Fitting a nanobody to a streptococcal bacteriocin immunity protein

This site posed a problem of mixed chemistry. Its helices exposed leucines and other nonpolar groups beside lysines, an arginine and an aspartate, while an adjoining loop offered backbone groups for hydrogen bonding. A binder had to cover the oily surface without burying charges that lacked partners.

The target was a bacteriocin immunity protein from Streptococcus, or possibly one domain of it: MMRNEFRERVEQLLQQKEINENSELSHLFRLAIQNLDRNEKYQTVMANLSQGLSLYLMTHHYQAPKSVIDFGLWIAKAPSQERGRLAFLQMLAQTLQGFR

The starting binder was a nanobody of 120 residues: QVQLQESGGGLVQAGGSLRLSCAASGSISDIIVLGWYRQAPGKQRELVAAIESDGSLEYANSVKGRFTISRDNAANTVYLQMNSLKPEDTAVYYCNVVLYGSDGRNKAYWGQGTQVTVSS

Predicted structure:
């Protein structure tokens, strides 16, 4: 169930102009699809994408298209993503504002 | 520009209840997250509760079952119902909004805070 929704969401992101025109983001999402097509374990593909997205968000100070932020929140809710939801929310709010 | 104003704080005995309100003024669109944070003296500001854009609710483990976040979209108001309060809940509580601005940039806004003090 989660595997099919994960693939669908990544494919939908890759159809968006702001993603297709961003080489870093499009590479991350295309690599995930490629690895799913190679029959890599779903949990590994999701974890690697989550890690790459976290790096992207950190280096861009959480300035990213809304759809990418929404996806980051969604992937952090996946059952295998242990502590990610609260940490993601904390970092999002903290990084966008000078902690005031 | 968005301004946030918290209210409803005060002094309450352990086991008591308070309801915090956060009124937003200004144009609010494309909300990503609405949240309540708190900061006790000498500690870092921590997330207490949040409402995500898909309606999902998140709570810190220390408040689950005792606190409830909600919103009134028509009134541009976010609430935090706090029940079974403990002295360790003593802190300044801050309202937070993260939104996608009309200029294409993600932005966070914070209120001034409201003091909650829980005595034993």
């Amino acid at each position: 169930m989660m595997r099919n929704e994960f693939r669908e969401r990544v494919e939908q992101l890759l159809q968006q102009k702001e993603i297709n025109e961003n080489s870093e983001l499009s590479h991350l999402f295309r690599l995930a699809i490629q690895n799913l097509d190679r029959n890599e374990k779903y949990q590994t593909v999701m974890a690697n994408l989550s890690q790459g997205l976290s790096l992207y968000l950190m280096t861009h100070h959480y300035q990213a298209p809304k759809s990418v932020i929404d996806f980051g929140l969604w992937i952090a809710k996946a059952p295998s993503q242990e502590r990610g939801r609260l940490a993601f929310l904390q970092m999002l709010a903290q990084t966008l504002q000078g902690f005031r | 520009q968005v301004q946030l104003q918290e209210s409803g704080g005060g002094l309450v005995q352990a086991g008591g209840s308070l309801r915090l309100s956060c009124a937003a003024s200004g144009s609010i669109s494309d909300i990503i997250v609405l949240g309540w944070y708190r900061q006790a003296p000498g500690k870092q500001r921590e997330l207490v509760a949040a409402i995500e854009s898909d309606g999902s609710l998140e709570y810190a483990n220390s408040v689950k079952g005792r606190f409830t976040i909600s919103r009134d979209n028509a009134a541009n108001t976010v609430y935090l119902q706090m029940n079974s309060l403990k002295p360790e809940d003593t802190a300044v509580y801050y309202c937070n909004v993260v939104l996608y601005g009309s200029d294409g940039r993600n932005k966070a806004y914070w209120g001034q805070g409201t003091q909650v003090t829980v005595s034993s």

All structures and rankings here were computed predictions, not laboratory measurements. Residues are numbered sequentially along each chain, not by an antibody scheme, and every replacement was made in the binder.

At the start, the binder's CDR2 loop faced the target's K77 and R85, its CDR1 touched K66 and L89, and its CDR3 reached L96 and the loop from Y62 to A64. The binder's framework residues Y37, L47 and W110 lay against the helix running from L86 to A93. This nanobody served as the first lead.

The first design, E52D in CDR2, ranked higher. The glutamate had rested against the target's nonpolar L73, whereas the shorter aspartate formed salt bridges with the target's K77 and R85. The same charge was probably now better placed, and this design became the current lead.

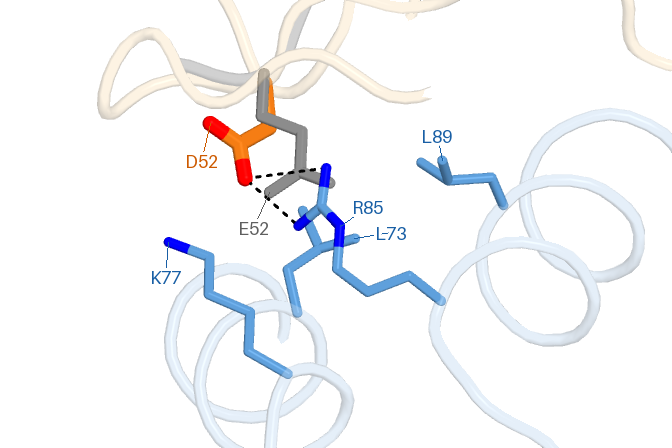
E52D with target residues L73, K77, R85 and L89, showing the old side chain in gray, the new one in orange and the target's residues in blue. In every panel, a dashed line is a polar contact in that particular model; the text follows the consensus of the predictions, so the two can differ.

Pairing D30G in CDR1 with N106L in CDR3 gave a design that ranked lower. Glycine lost the aspartate's contact with the target's K66. Leucine gave up the asparagine's hydrogen bonds to the target backbone at Y62 and A64, though it kept L96 and added I69. Either replacement could have been responsible, and neither was kept.

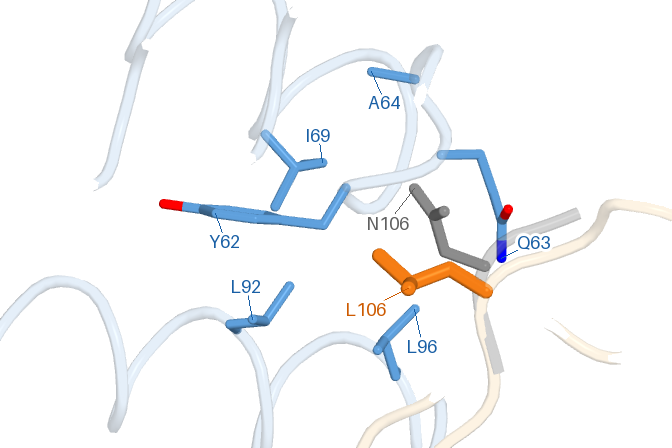
N106L with target residues Y62, Q63, A64, I69, L92 and L96.

I31V in CDR1 and R105P in CDR3 together ranked lower. Valine lost a faint contact with the target's K66, and proline lay against the target's F99 where arginine had met Q63. The binder's D30 and I32 also left K66, and its N106 lost the bond to A64. Proline restricts the backbone and may have disturbed the loop, but it was not tested alone.

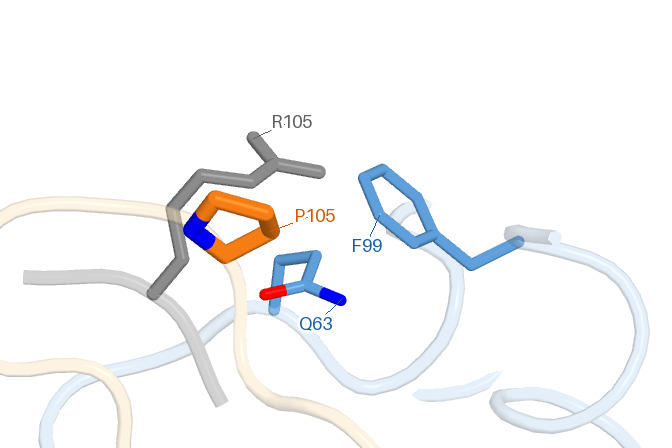
R105P with target residues Q63 and F99.

The design carrying A108N and Y109F, both in CDR3, ranked below the current lead. Asparagine traded the alanine's contact with the target's L96 for packing and a hydrogen bond at A93, while neither ring at 109 touched the target steadily. A polar amide may have suited this nonpolar patch poorly, although CDR2 also lost hydrogen bonds to the target's D70 and K77.

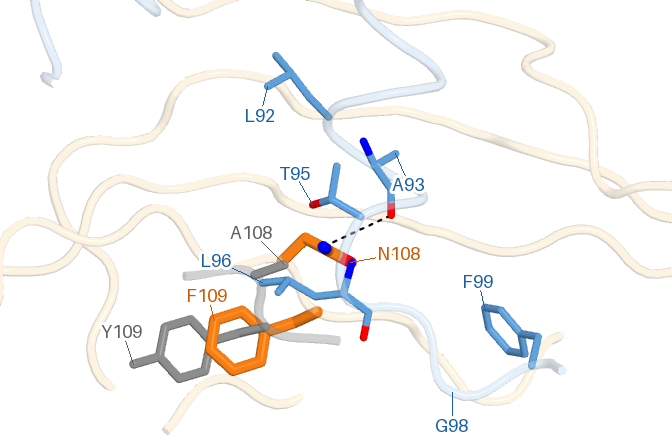
A108N and Y109F with target residues L92, A93, T95, L96, G98 and F99.

With D52V and N106L, the nanobody ranked higher. Valine gave up both salt bridges and only grazed the target's L73, R85 and L89, but the binder's D54 and S56 picked up R85. Leucine settled against the target's Y62, I69 and L96, and the binder's Y100 took over hydrogen bonding to the backbone of A64. Neighbors thus seemed to cover polar duties while the new side chains met nonpolar surface. Neither replacement could take sole credit, and both entered the current lead.

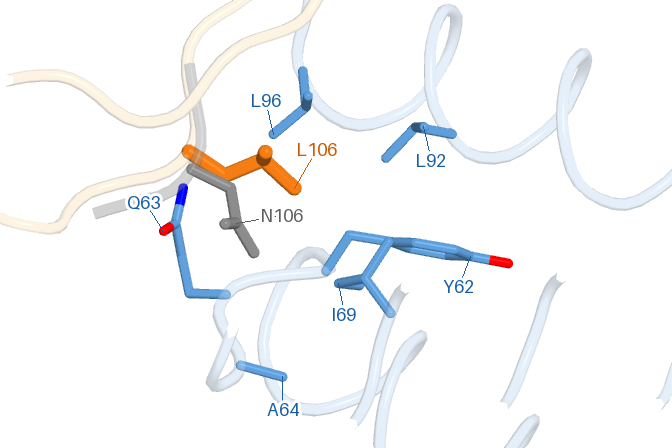
N106L with target residues Y62, Q63, A64, I69, L92 and L96.

Combining V33I in CDR1, E58D in CDR2, and L106F and A108F in CDR3 ranked far lower. No reliable binding arrangement was predicted, so new contacts could not be read. The original residues had covered the target's L89, I69 and L96 and formed a salt bridge with R85. Enlarging three side chains while shortening the acid may have spoiled that fit.

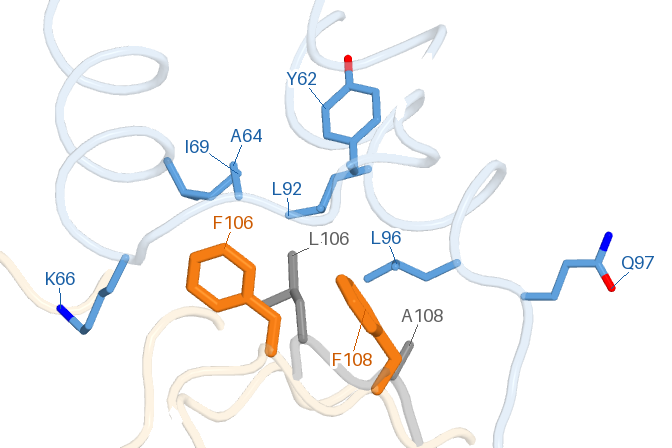
L106F and A108F, laid onto the earlier design's pose, with target residues Y62, A64, K66, I69, L92, L96 and Q97.

On its own, V52A ranked lower. Valine had lightly touched the target's L73, R85 and L89, but alanine only brushed R85. Despite gains elsewhere, the smaller side chain probably left the space by the two leucines underfilled.

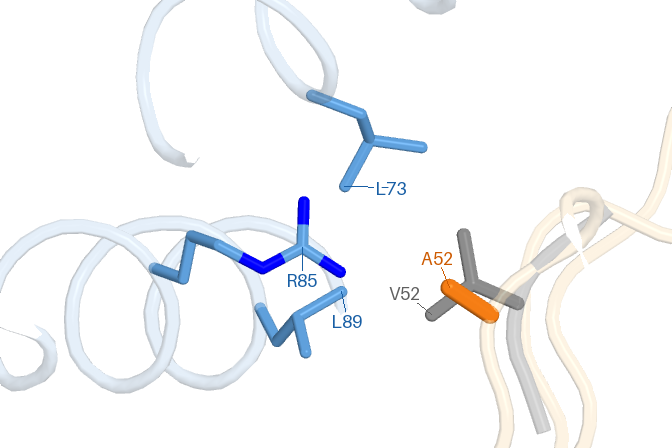
V52A with target residues L73, R85 and L89.

R105Y left the ranking about the same. Arginine had leaned on the target's Q63, and tyrosine scarcely reached it, suggesting that neither the charge nor this contact mattered much. The current lead stayed as it was.

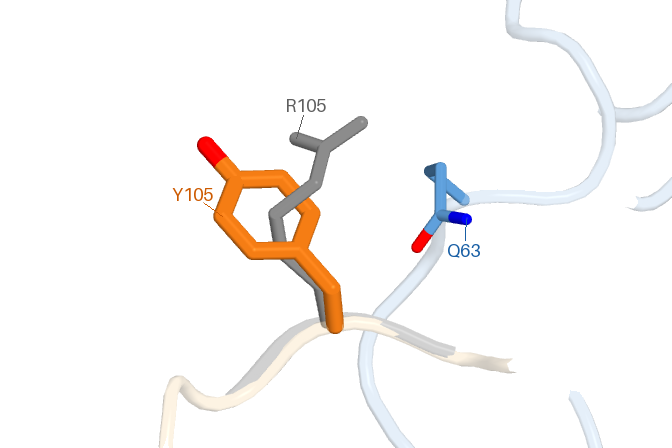
R105Y with target residue Q63.

A design with A50R in CDR2 and Y100Q in CDR3 ranked much lower, and its placement on the target was uncertain. Alanine had just reached the target's L89, where a long, charged arginine might have been hard to accommodate. Tyrosine had lain against the target's K66 and hydrogen bonded to the backbone there and at A64, so losing its ring was another plausible cause.

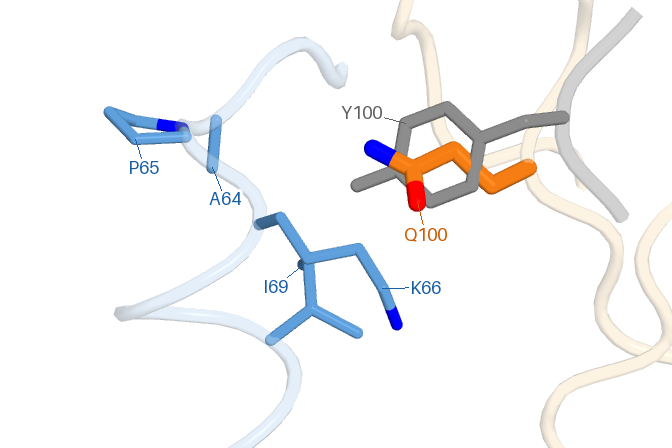
Y100Q with target residues A64, P65, K66 and I69.

V52T produced a lower-ranking design. Threonine, shaped like valine but bearing a hydroxyl, packed against the target's L89 and hydrogen bonded to R85. The binder's S56 lost its own bond to R85, so the hydroxyl apparently just displaced an existing partner while adding polarity beside a leucine.

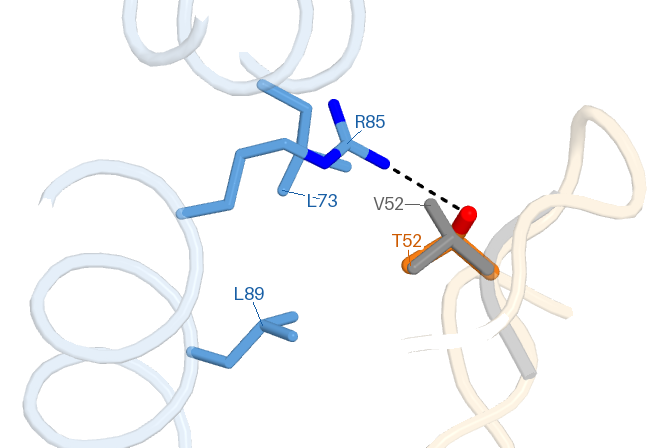
V52T with target residues L73, R85 and L89.

Together, A50E and L106Y ranked far below the current lead. The complex could not be modelled with confidence. Glutamate would have put a charge near the target's L89, and tyrosine a large ring where leucine had fitted among Y62, I69 and L96. Either or both might explain the drop.

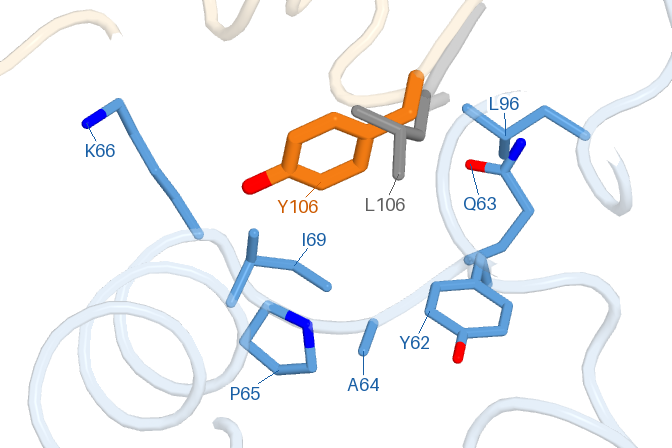
L106Y with target residues Y62, Q63, A64, P65, K66, I69 and L96.

E58M, joined by V98Y in CDR3, ranked much lower too, with no dependable structure for the complex. Methionine could not reproduce the glutamate's salt bridge with the target's R85. Tyrosine may also have been too large for the place valine had occupied against the target's L92 and L96.

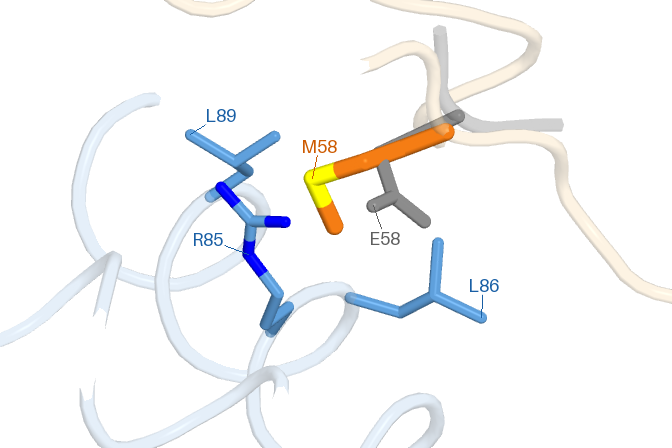
E58M with target residues R85, L86 and L89.

The single replacement L106W ranked lower. Tryptophan kept the target's I69 and L96, left Y62, spread onto Q63 and K66, and hydrogen bonded to the backbone of A64. Meanwhile the binder's I32 lost K66 and I69, and its Y100 lost the bond to A64. The large ring seemed to win contacts at its neighbors' expense.

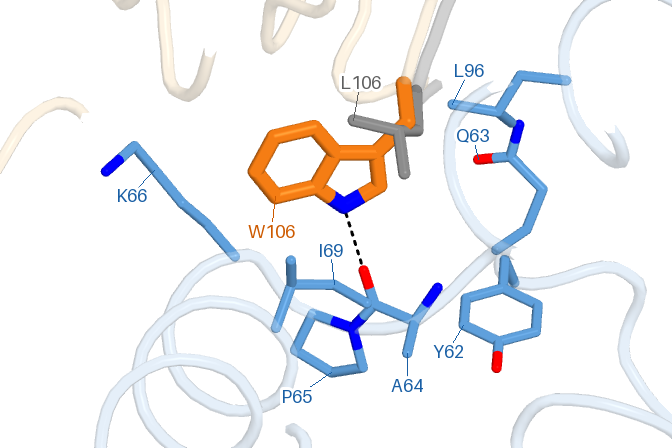
L106W with target residues Y62, Q63, A64, P65, K66, I69 and L96.

S53H and Y59S, both in CDR2, ranked about level with the current lead. Histidine turned a marginal contact with the target's D70 into a hydrogen bond, and serine skimmed L86 just as tyrosine had. The binder's D54 lost its salt bridge with K77, so gains and losses may have cancelled. The pair was not carried forward.

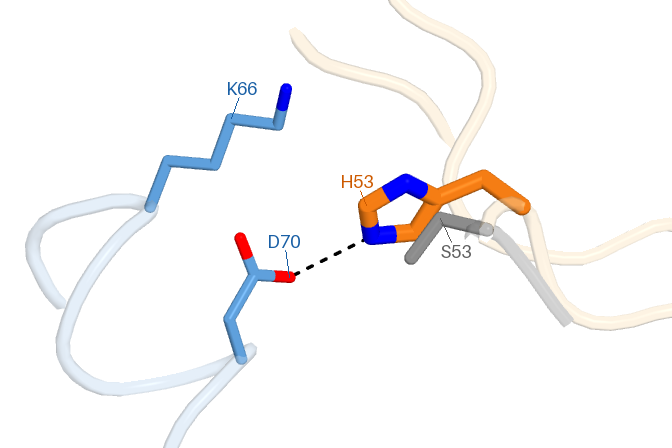
S53H with target residues K66 and D70.

Tested alone, L106F ranked lower. Phenylalanine retained the target's I69 and L96 but exchanged Y62 for K66, and the binder's I32 and Y100 lost the same contacts as with tryptophan. This repetition suggested that an aromatic ring crowded a space that leucine fitted.

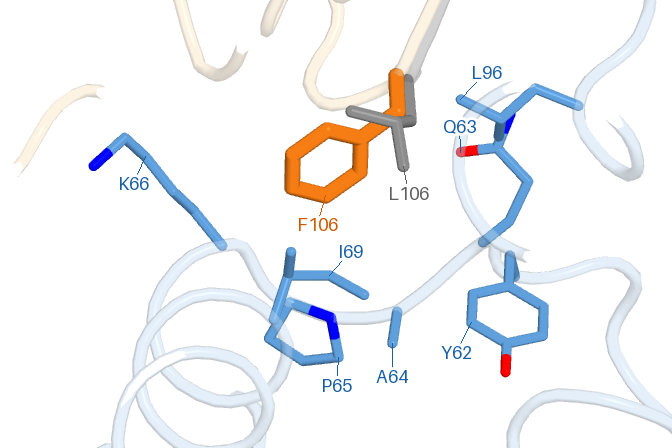
L106F with target residues Y62, Q63, A64, P65, K66, I69 and L96.

Y59F in CDR2, with L99G, R105Y and A108L in CDR3, ranked higher. Leucine at 108 covered the target's A93 as well as L96, though the alanine's backbone hydrogen bond to the target's F99 was gone, and the binder's W110 gained Q97. The binder's F59 and Y105 only grazed L86 and Q63, and its position 99 had no steady contact before or after. Fuller nonpolar packing at 108 was a plausible explanation, but it was not isolated, and glycine might have altered the loop. All four replacements were kept.

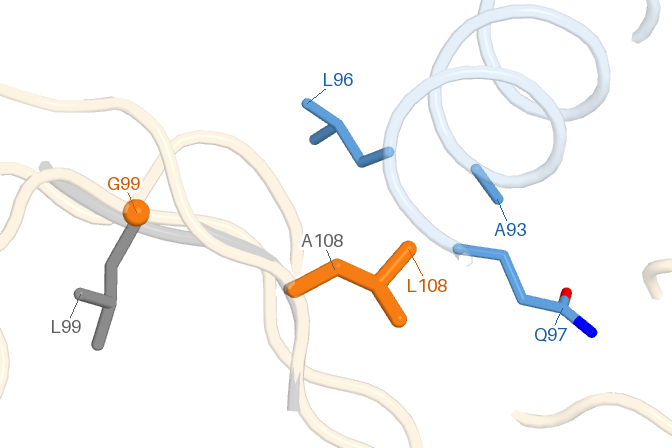
A108L and L99G with target residues A93, L96 and Q97.

This last design was the best overall. It carried E52V, Y59F, L99G, R105Y, N106L and A108L, ranked far higher than the starting nanobody, and had a confidently predicted interface.

Its sequence was: QVQLQESGGGLVQAGGSLRLSCAASGSISDIIVLGWYRQAPGKQRELVAAIVSDGSLEFANSVKGRFTISRDNAANTVYLQMNSLKPEDTAVYYCNVVGYGSDGYLKLYWGQGTQVTVSS

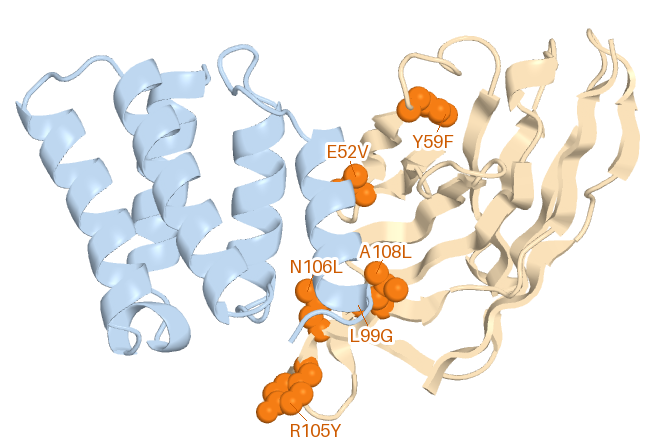
The whole final complex, with the target in pale blue, the binder in pale orange and the side chains that differ from the start as orange spheres.

For this target, the predictions favored medium-sized aliphatic side chains over the nonpolar surface. The binder's V33 and L47 covered the target's L89, its V98 met L92, its L106 lay against I69 and L96, and its L108 against A93 and L96. Around these, the binder's D54, S56 and E58 supplied acidic or hydroxyl partners for the target's K77 and R85, and its S53 bonded to D70. The binder's D30, I32 and Y100 gathered around K66, with Y100 and the framework's Y37 also bonding to the target backbone.

The clearest preferences were for valine over alanine or threonine at binder position 52, and for leucine over phenylalanine or tryptophan at 106, while 105 accepted arginine or tyrosine. Evidence from combined replacements was weaker, but argued against a charge at 50, a bulky ring at 98, and giving up E58 or Y100. Above all, the predictions disfavored side chains that gained contacts only by displacing those of their neighbors.